The starting design is a nanobody that sits against a largely acidic face of a macro domain-containing protein from Halobacteria.

Target: MEFTVVRGDIAAQSADALVNAAGTSLRMGSGVAGALRRGGGPELNEAAMAKGPVELGDVAVTDAFDLDADVVIHAAAMPHYGDGQATAESIRDATRNALEAADDRGCESLVVPALGCGVAGFDLEDGARIICETIRTFDPASLREVRFVAYDDDEFDTVSRVATETA

Starting nanobody: QVQLQESGGGLVQPGGSLRLSCAASGSISSFNIMGWYRQAPGKQREQVATIFRNGFLMYADSVKGRFTISRDNAKNTVYLQMNSLKPEDTAVYYCNARARGFGGPGIDSWGQGTQVTVSS

Co-folded model of the target and the binder:
């Protein structure tokens, strides 16, 4: 399975599955979720909320609507917006469950953001390490490619270094 | 370009059944996913049922247990068996198929739609 780090907007990515950095309510607010909501259209947020709430670390899968993907995997690495913080365990579980959900559906490509590292307050370097380690130890059935998408240059530099260190 | 044509819609009483068919002009075995969507007047389009190339099935919660998606690759046809129909199921039903090259952009194909009306 190929693992790469890319810089860009997750909503502009083409893949079989895109991972949303979600909270447990699955309401799509800001950050990664906001970008996906804008790219996918209003039906996407409605579909996501209809599947929530979920437990911390769980995922829910919806159609991708106007996004260039087959599905969006909503990975709840953090509590509902404003109610607390992501943990190492919730990031690890959310990452693993997203990989499994894609693999179960026969997805060959998956795009993953920095789960739990936004307003949840989890340290980006530590979170990226957990995500990278989880991806690298995953045993795929169908997945051939995972891209870790970084929003800006600072995130990209941190994630790229961590991805090299966890090799 | 694959063409999709729906059939089997109509008027049915609550509690009744209908079977929708989506015939493709070419092979359906290469699509990543095929599925059924519906749109009622004044509402947003919603996903109803999806079948993945590997046979995995995904349903909207509102139809789970009542609707069944299936496909016949030899006939290049996807079906939606709709049981225990409710007035809330009234909509135009569309067939959709998506193909994607590895790492490349996807291509959507849509049918023209078939009307389903559930009314006393």
């Amino acid at each position: 399975m190929e693992f790469t780090v890319v810089r860009g907007d997750i909503a502009a990515q083409s893949a079989d599955a895109l991972v949303n950095a979600a909270g447990t309510s699955l309401r799509m607010g800001s950050g990664v979720a906001g970008a996906l909501r804008r790219g996918g259209g209003p039906e996407l947020n409605e579909a996501a909320m209809a599947k929530g709430p979920v437990e911390l670390g769980d995922v829910a899968v919806t159609d991708a609507f106007d996004l260039d993907a087959d599905v969006v995997i909503h990975a709840a690495a953090m509590p509902h917006y404003g109610d607390g913080q992501a943990t190492a365990e919730s990031i690890r579980d959310a990452t693993r469950n997203a990989l499994e959900a894609a693999d179960d559906r026969g997805c060959e490509s998956l795009v993953v953001p920095a789960l739990g590292c936004g307003v949840a307050g989890f340290d980006l370097e530590d979170g990226a390490r957990i995500i990278c380690e989880t991806i690298r130890t995953f045993d795929p059935a169908s997945l051939r490619e995972v891209r870790f998408v970084a929003y800006d240059d600072d995130e990209f530099d941190t994630v790229s270094r961590v991805a090299t260190e966890t090799a | 370009q694959v063409q999709l044509q729906e059939s089997g819609g109509g008027l049915v009483q609550p509690g009744g059944s209908l079977r929708l068919s989506c015939a493709a002009s070419g092979s359906i075995s290469s699509f990543n996913i095929m599925g059924w969507y519906r749109q009622a007047p004044g509402k947003q389009r919603e996903q109803v049922a999806t079948i993945f190339r590997n046979g995995f099935l995904m349903y909207a919660d509102s139809v789970k247990g009542r609707f069944t998606i299936s496909r016949d690759n030899a006939k290049n046809t996807v079906y939606l068996q709709m049981n225990s129909l409710k007035p809330e199921d009234t909509a135009v039903y569309y067939c959709n198929a998506r193909a994607r090259g590895f790492g490349g952009p996807g291509i959507d194909s849509w049918g023209q739609g078939t009307q389903v009306t559930v009314s006393s």

Numbering is sequential along each chain. In the nanobody's CDR3, Arg98 pairs with the target's Asp63, and Arg100 with its Asp16, Asp68 and Asp70. In CDR2, Phe52 and Phe56 lie against the target's Arg105. All structures and effects here are computed, with a structural prediction deciding each outcome in place of an experiment. Each mutant is built from, and compared with, the best design so far.

## Mutant 1

Together, I33K, M58N and F102Y are predicted to diminish binding sharply. Previously, Ile33 rested on the target's Asp70, Met58 grazed the strand around Val61, and Phe102 lay against Glu108, Arg144 and Glu145. The mutant has no reliable pose, so the cause is unclear.

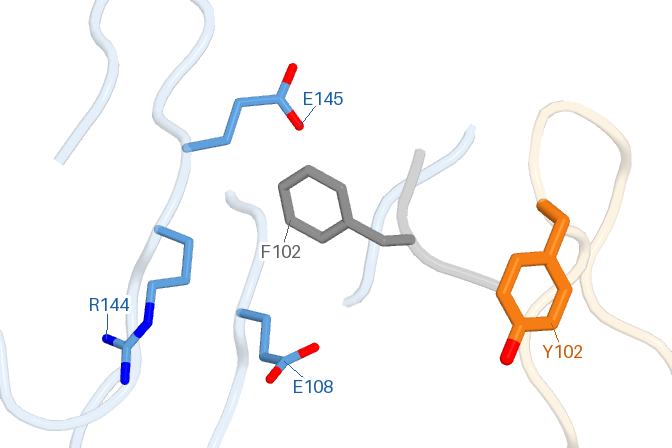
F102Y overlaid on the earlier pose near target Glu108, Arg144 and Glu145, with the old side chain gray, the new orange and target residues blue. Each close-up shows one of several predicted models, with close polar atoms joined by dashes; the text goes by what most predictions agree on, which may be fewer bonds.

## Mutant 2

G106K is predicted to leave binding about the same. The lysine keeps glycine's backbone hydrogen bond to the target's Asp68 and adds bonds to the backbone of Phe65, Leu67 and Ala69. Losses elsewhere, including the bond from the nanobody's Asn32 to the target's Asp16, may offset this. The replacement is not kept.

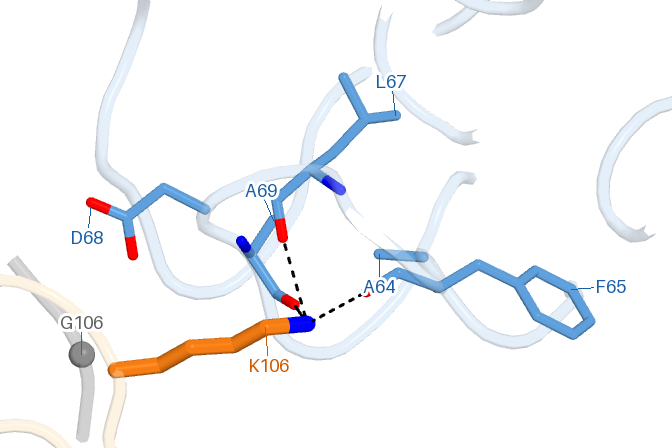
G106K beside target Phe65, Leu67, Asp68 and Ala69.

## Mutant 3

Combining N32H with R98S is predicted to impair binding severely, and no dependable pose emerges. Asn32 had hydrogen-bonded to the target's Asp16 and Asp70. Serine, short and neutral, cannot reproduce Arg98's salt bridge to the target's Asp63, though either replacement could be responsible.

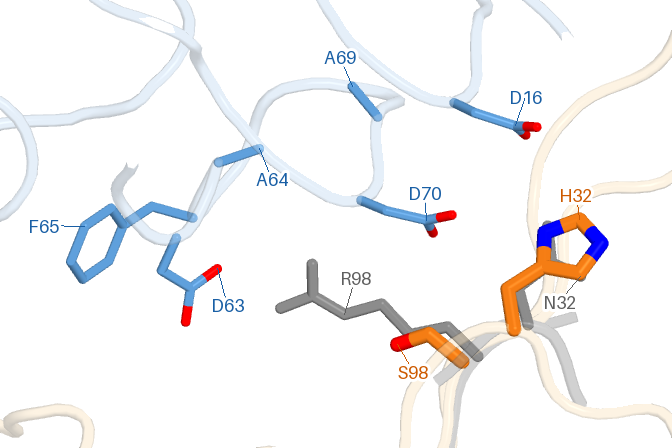
N32H and R98S near target Asp16, Asp63 and Asp70.

## Mutant 4

M58E, R98K and A99Y are jointly predicted to boost binding. Where methionine made only glancing contact, Glu58 forms a salt bridge with the target's Arg105. Lys98 preserves the bridge to Asp63, giving up arginine's bonds to the target backbone but packing against Asp70. Position 99 has no lasting contact before or after. The added charge pair is a plausible, unisolated cause, and all three replacements are carried forward.

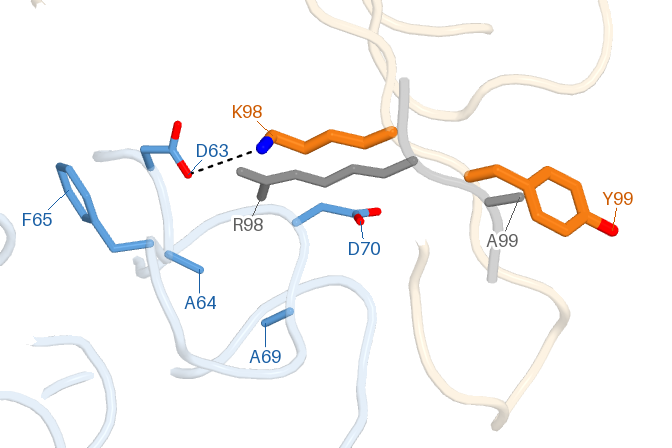
R98K and A99Y near target Asp63, Ala69 and Asp70.

## Mutant 5

A large predicted drop in binding follows R53Y, K98N and F102W. Arg53 had only brushed the target's Glu108, and tryptophan adds bulk where Phe102 had packed. Asn98 lacks the charge that paired with the target's Asp63, a likely cost, but the pose is too uncertain to confirm it.

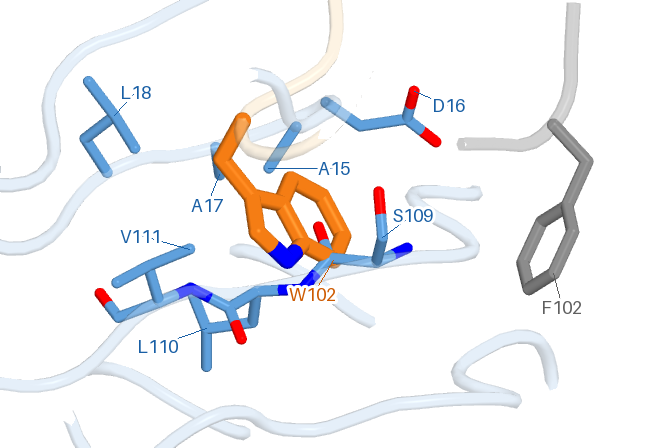
F102W overlaid on the earlier pose near target Asp16, Leu18 and Ser109.

## Mutant 6

K98G, R100G and G106S are predicted to diminish binding greatly, leaving no trustworthy pose. The glycines remove side chains that formed salt bridges with four target aspartates, and probably loosen CDR3. Serine's effect at 106, where the backbone bonded to the target's Asp68, cannot be separated out.

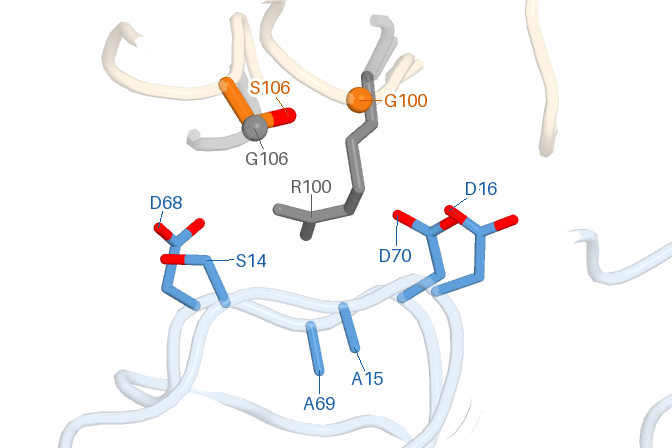
R100G and G106S overlaid on the earlier pose near target Asp16, Asp68 and Asp70.

## Mutant 7

On its own, F102Y makes little difference to predicted binding and is not kept. Tyrosine loses phenylalanine's steady packing against the target's Glu108, Arg144 and Glu145. That contact therefore seems dispensable, which suggests that the other replacements mattered more in mutant 1.

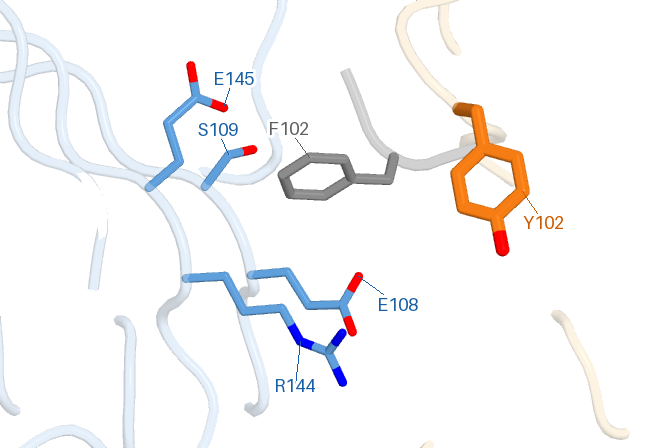
F102Y near target Glu108, Arg144 and Glu145.

## Mutant 8

Pairing N32T with E58L is predicted to impair binding markedly, with no convincing pose. Leucine cannot form the salt bridge to the target's Arg105, and threonine may be too short for asparagine's bond to Asp70. The starting design held a pose with uncharged Met58, so the missing bridge may not be the whole explanation.

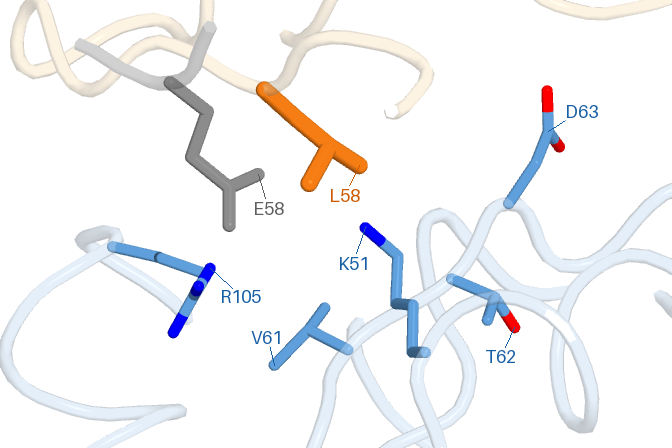
E58L near target Val61, Asp63 and Arg105.

## Mutant 9

Predicted binding falls steeply with F52G, N54F and P105D, and the pose becomes uncertain. Glycine removes the ring that covered the target's Val71 and Arg105, while phenylalanine cannot make Asn54's hydrogen bond to the target's Asp104 backbone. The new aspartate may also repel the target's Asp68, which proline had grazed.

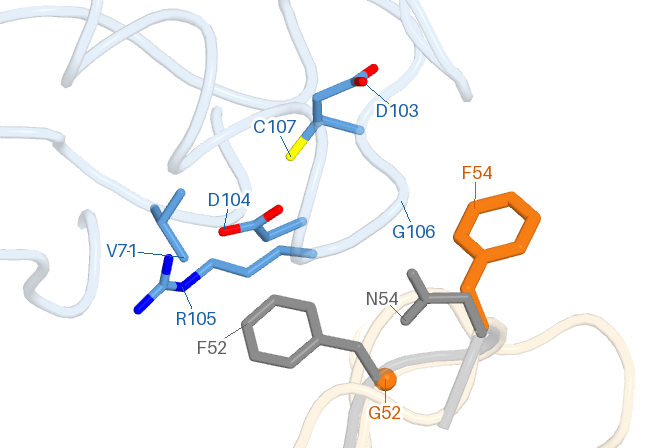
F52G and N54F overlaid on the earlier pose near target Val71, Asp104 and Arg105.

## Mutant 10

G106K, now in the background of mutant 4, is predicted to improve binding and is carried forward. Lysine retains the backbone bond to the target's Asp68 and adds bonds to the backbone of Phe65 and Ala69, whose carbonyl oxygens suit a positive amine. The nanobody's Arg100 loses some packing. The contacts resemble those in mutant 2 and do not explain the different outcome.

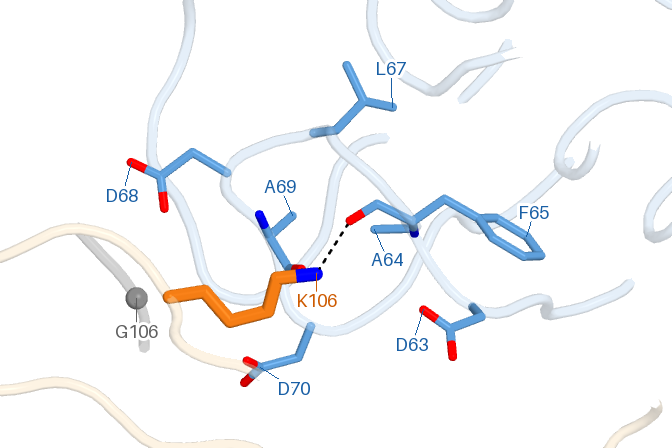
G106K beside target Phe65, Asp68 and Ala69.

## Mutant 11

F52L alone is predicted to diminish binding substantially. Leucine still touches the target's Arg105 but no longer packs against Val71. Hydrophobicity is evidently not enough: the broad ring seems needed to span both residues, and an aromatic face also suits arginine's positive charge.

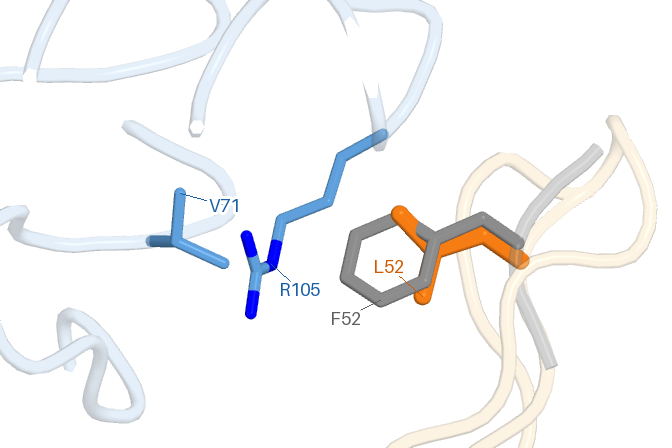
F52L beside target Val71 and Arg105.

## Mutant 12

K98Y with D108M is predicted to impair binding. Tyrosine packs against the target's Asp63 and hydrogen-bonds to it, but the salt bridge is gone. Met108 removes a negative charge near that same aspartate and just brushes the target's Phe65. Any relief from repulsion apparently fails to repay the lost charge pair.

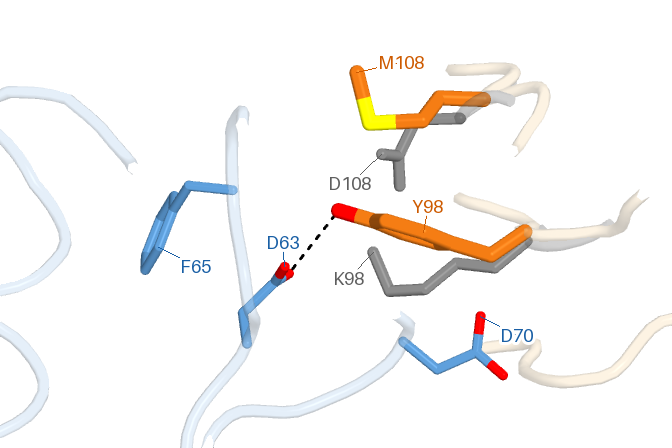
K98Y and D108M near target Asp63, Phe65 and Asp70.

## Mutant 13

The pair I33L and G104Q is predicted to boost binding, and both are carried forward. Leu33 touches the target's Asp70 more lightly than isoleucine did, and the nanobody's position 104 has no stable contact either way. Its Arg100 also loses two bonds to the target backbone. These contacts do not account for the gain.

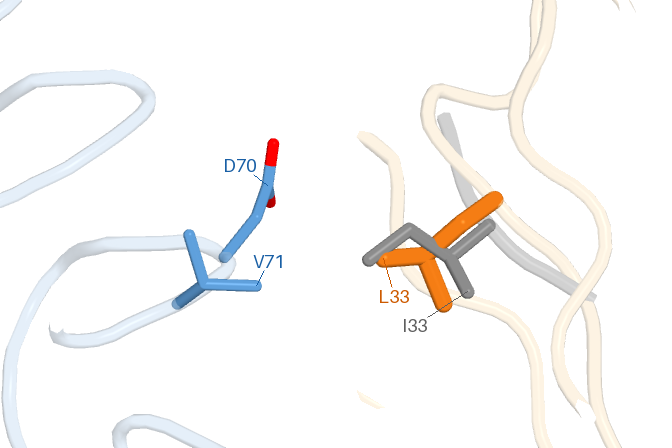
I33L beside target Asp70 and Val71.

## Mutant 14

R53A and N54H together are predicted to diminish binding. Alanine gives up a slight contact with the target's Glu108. Histidine still rests on the target's Gly106 but loses asparagine's bond to the Asp104 backbone. That loss may outweigh the contacts gained elsewhere, including a bond from framework Gln47 to the target's Lys51.

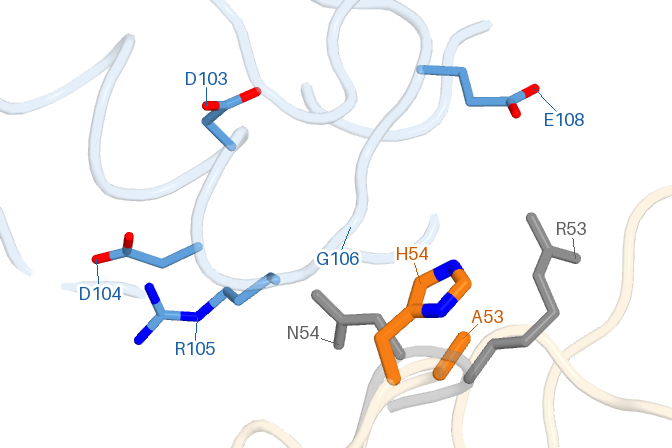
R53A and N54H near target Asp104, Gly106 and Glu108.

## Mutant 15

L33Q, N54Y and P105Q are predicted to impair binding heavily. Gln33 only skims the target's Asp70 and Val71, Gln105 loses proline's light contact with Asp68, and Tyr54 lacks the bond to Asp104. Despite new polar contacts elsewhere, the nanobody's Phe52 leaves the target's Val71 and its Lys106 loses the bond to Asp68, suggesting a disturbed fit in both loops.

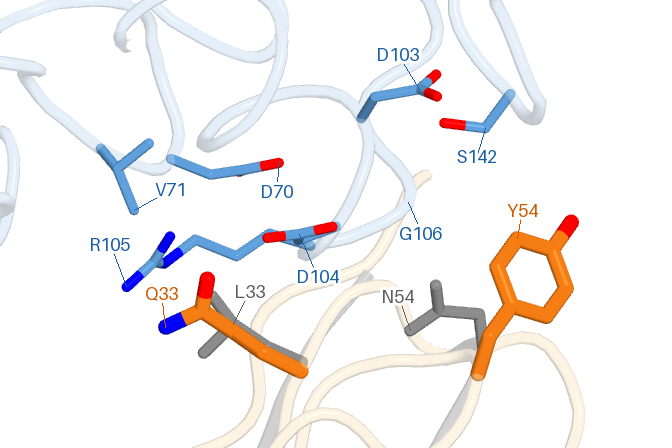
N54Y and L33Q near target Asp70, Val71, Asp104 and Gly106.

## The design and its target

Mutant 13 is the best design overall, carrying I33L, M58E, R98K, A99Y, G104Q and G106K. It has a confidently modelled interface and is predicted to bind far better than the starting nanobody.

Final nanobody: QVQLQESGGGLVQPGGSLRLSCAASGSISSFNLMGWYRQAPGKQREQVATIFRNGFLEYADSVKGRFTISRDNAKNTVYLQMNSLKPEDTAVYYCNAKYRGFGQPKIDSWGQGTQVTVSS

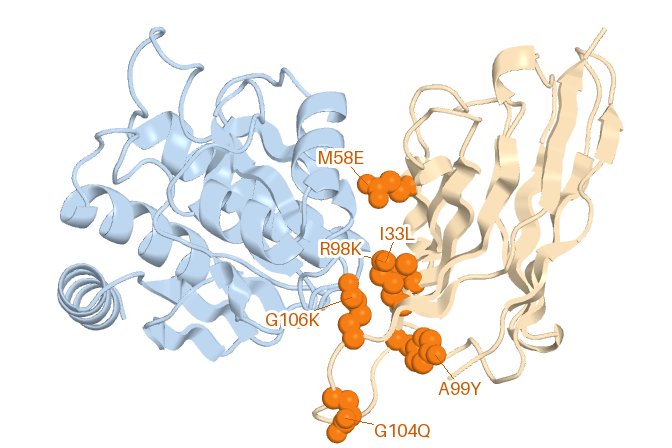
The final complex, with the target pale blue, the nanobody pale orange and side chains that differ from the start as orange spheres.

The predictions favor a positively charged CDR3 against the target's acidic surface: lysine or arginine at 98 for Asp63, arginine at 100 for Asp68, and, depending on background, lysine at 106 for the backbone from Phe65 to Ala69. Around the target's Arg105, they favor the nanobody's Phe52, which also covers Val71, alongside Phe56 and an acidic Glu58. Small amides at 32 and 54 supply hydrogen bonds to the target's Asp70 and the backbone of Asp104, while position 102 tolerates tyrosine.

The clearest thing to avoid is losing the ring at 52. Neutral side chains at 98, larger rings at 54 and substitutes for Asn32 also accompany weaker predicted binding, although each appears only in combination with other replacements.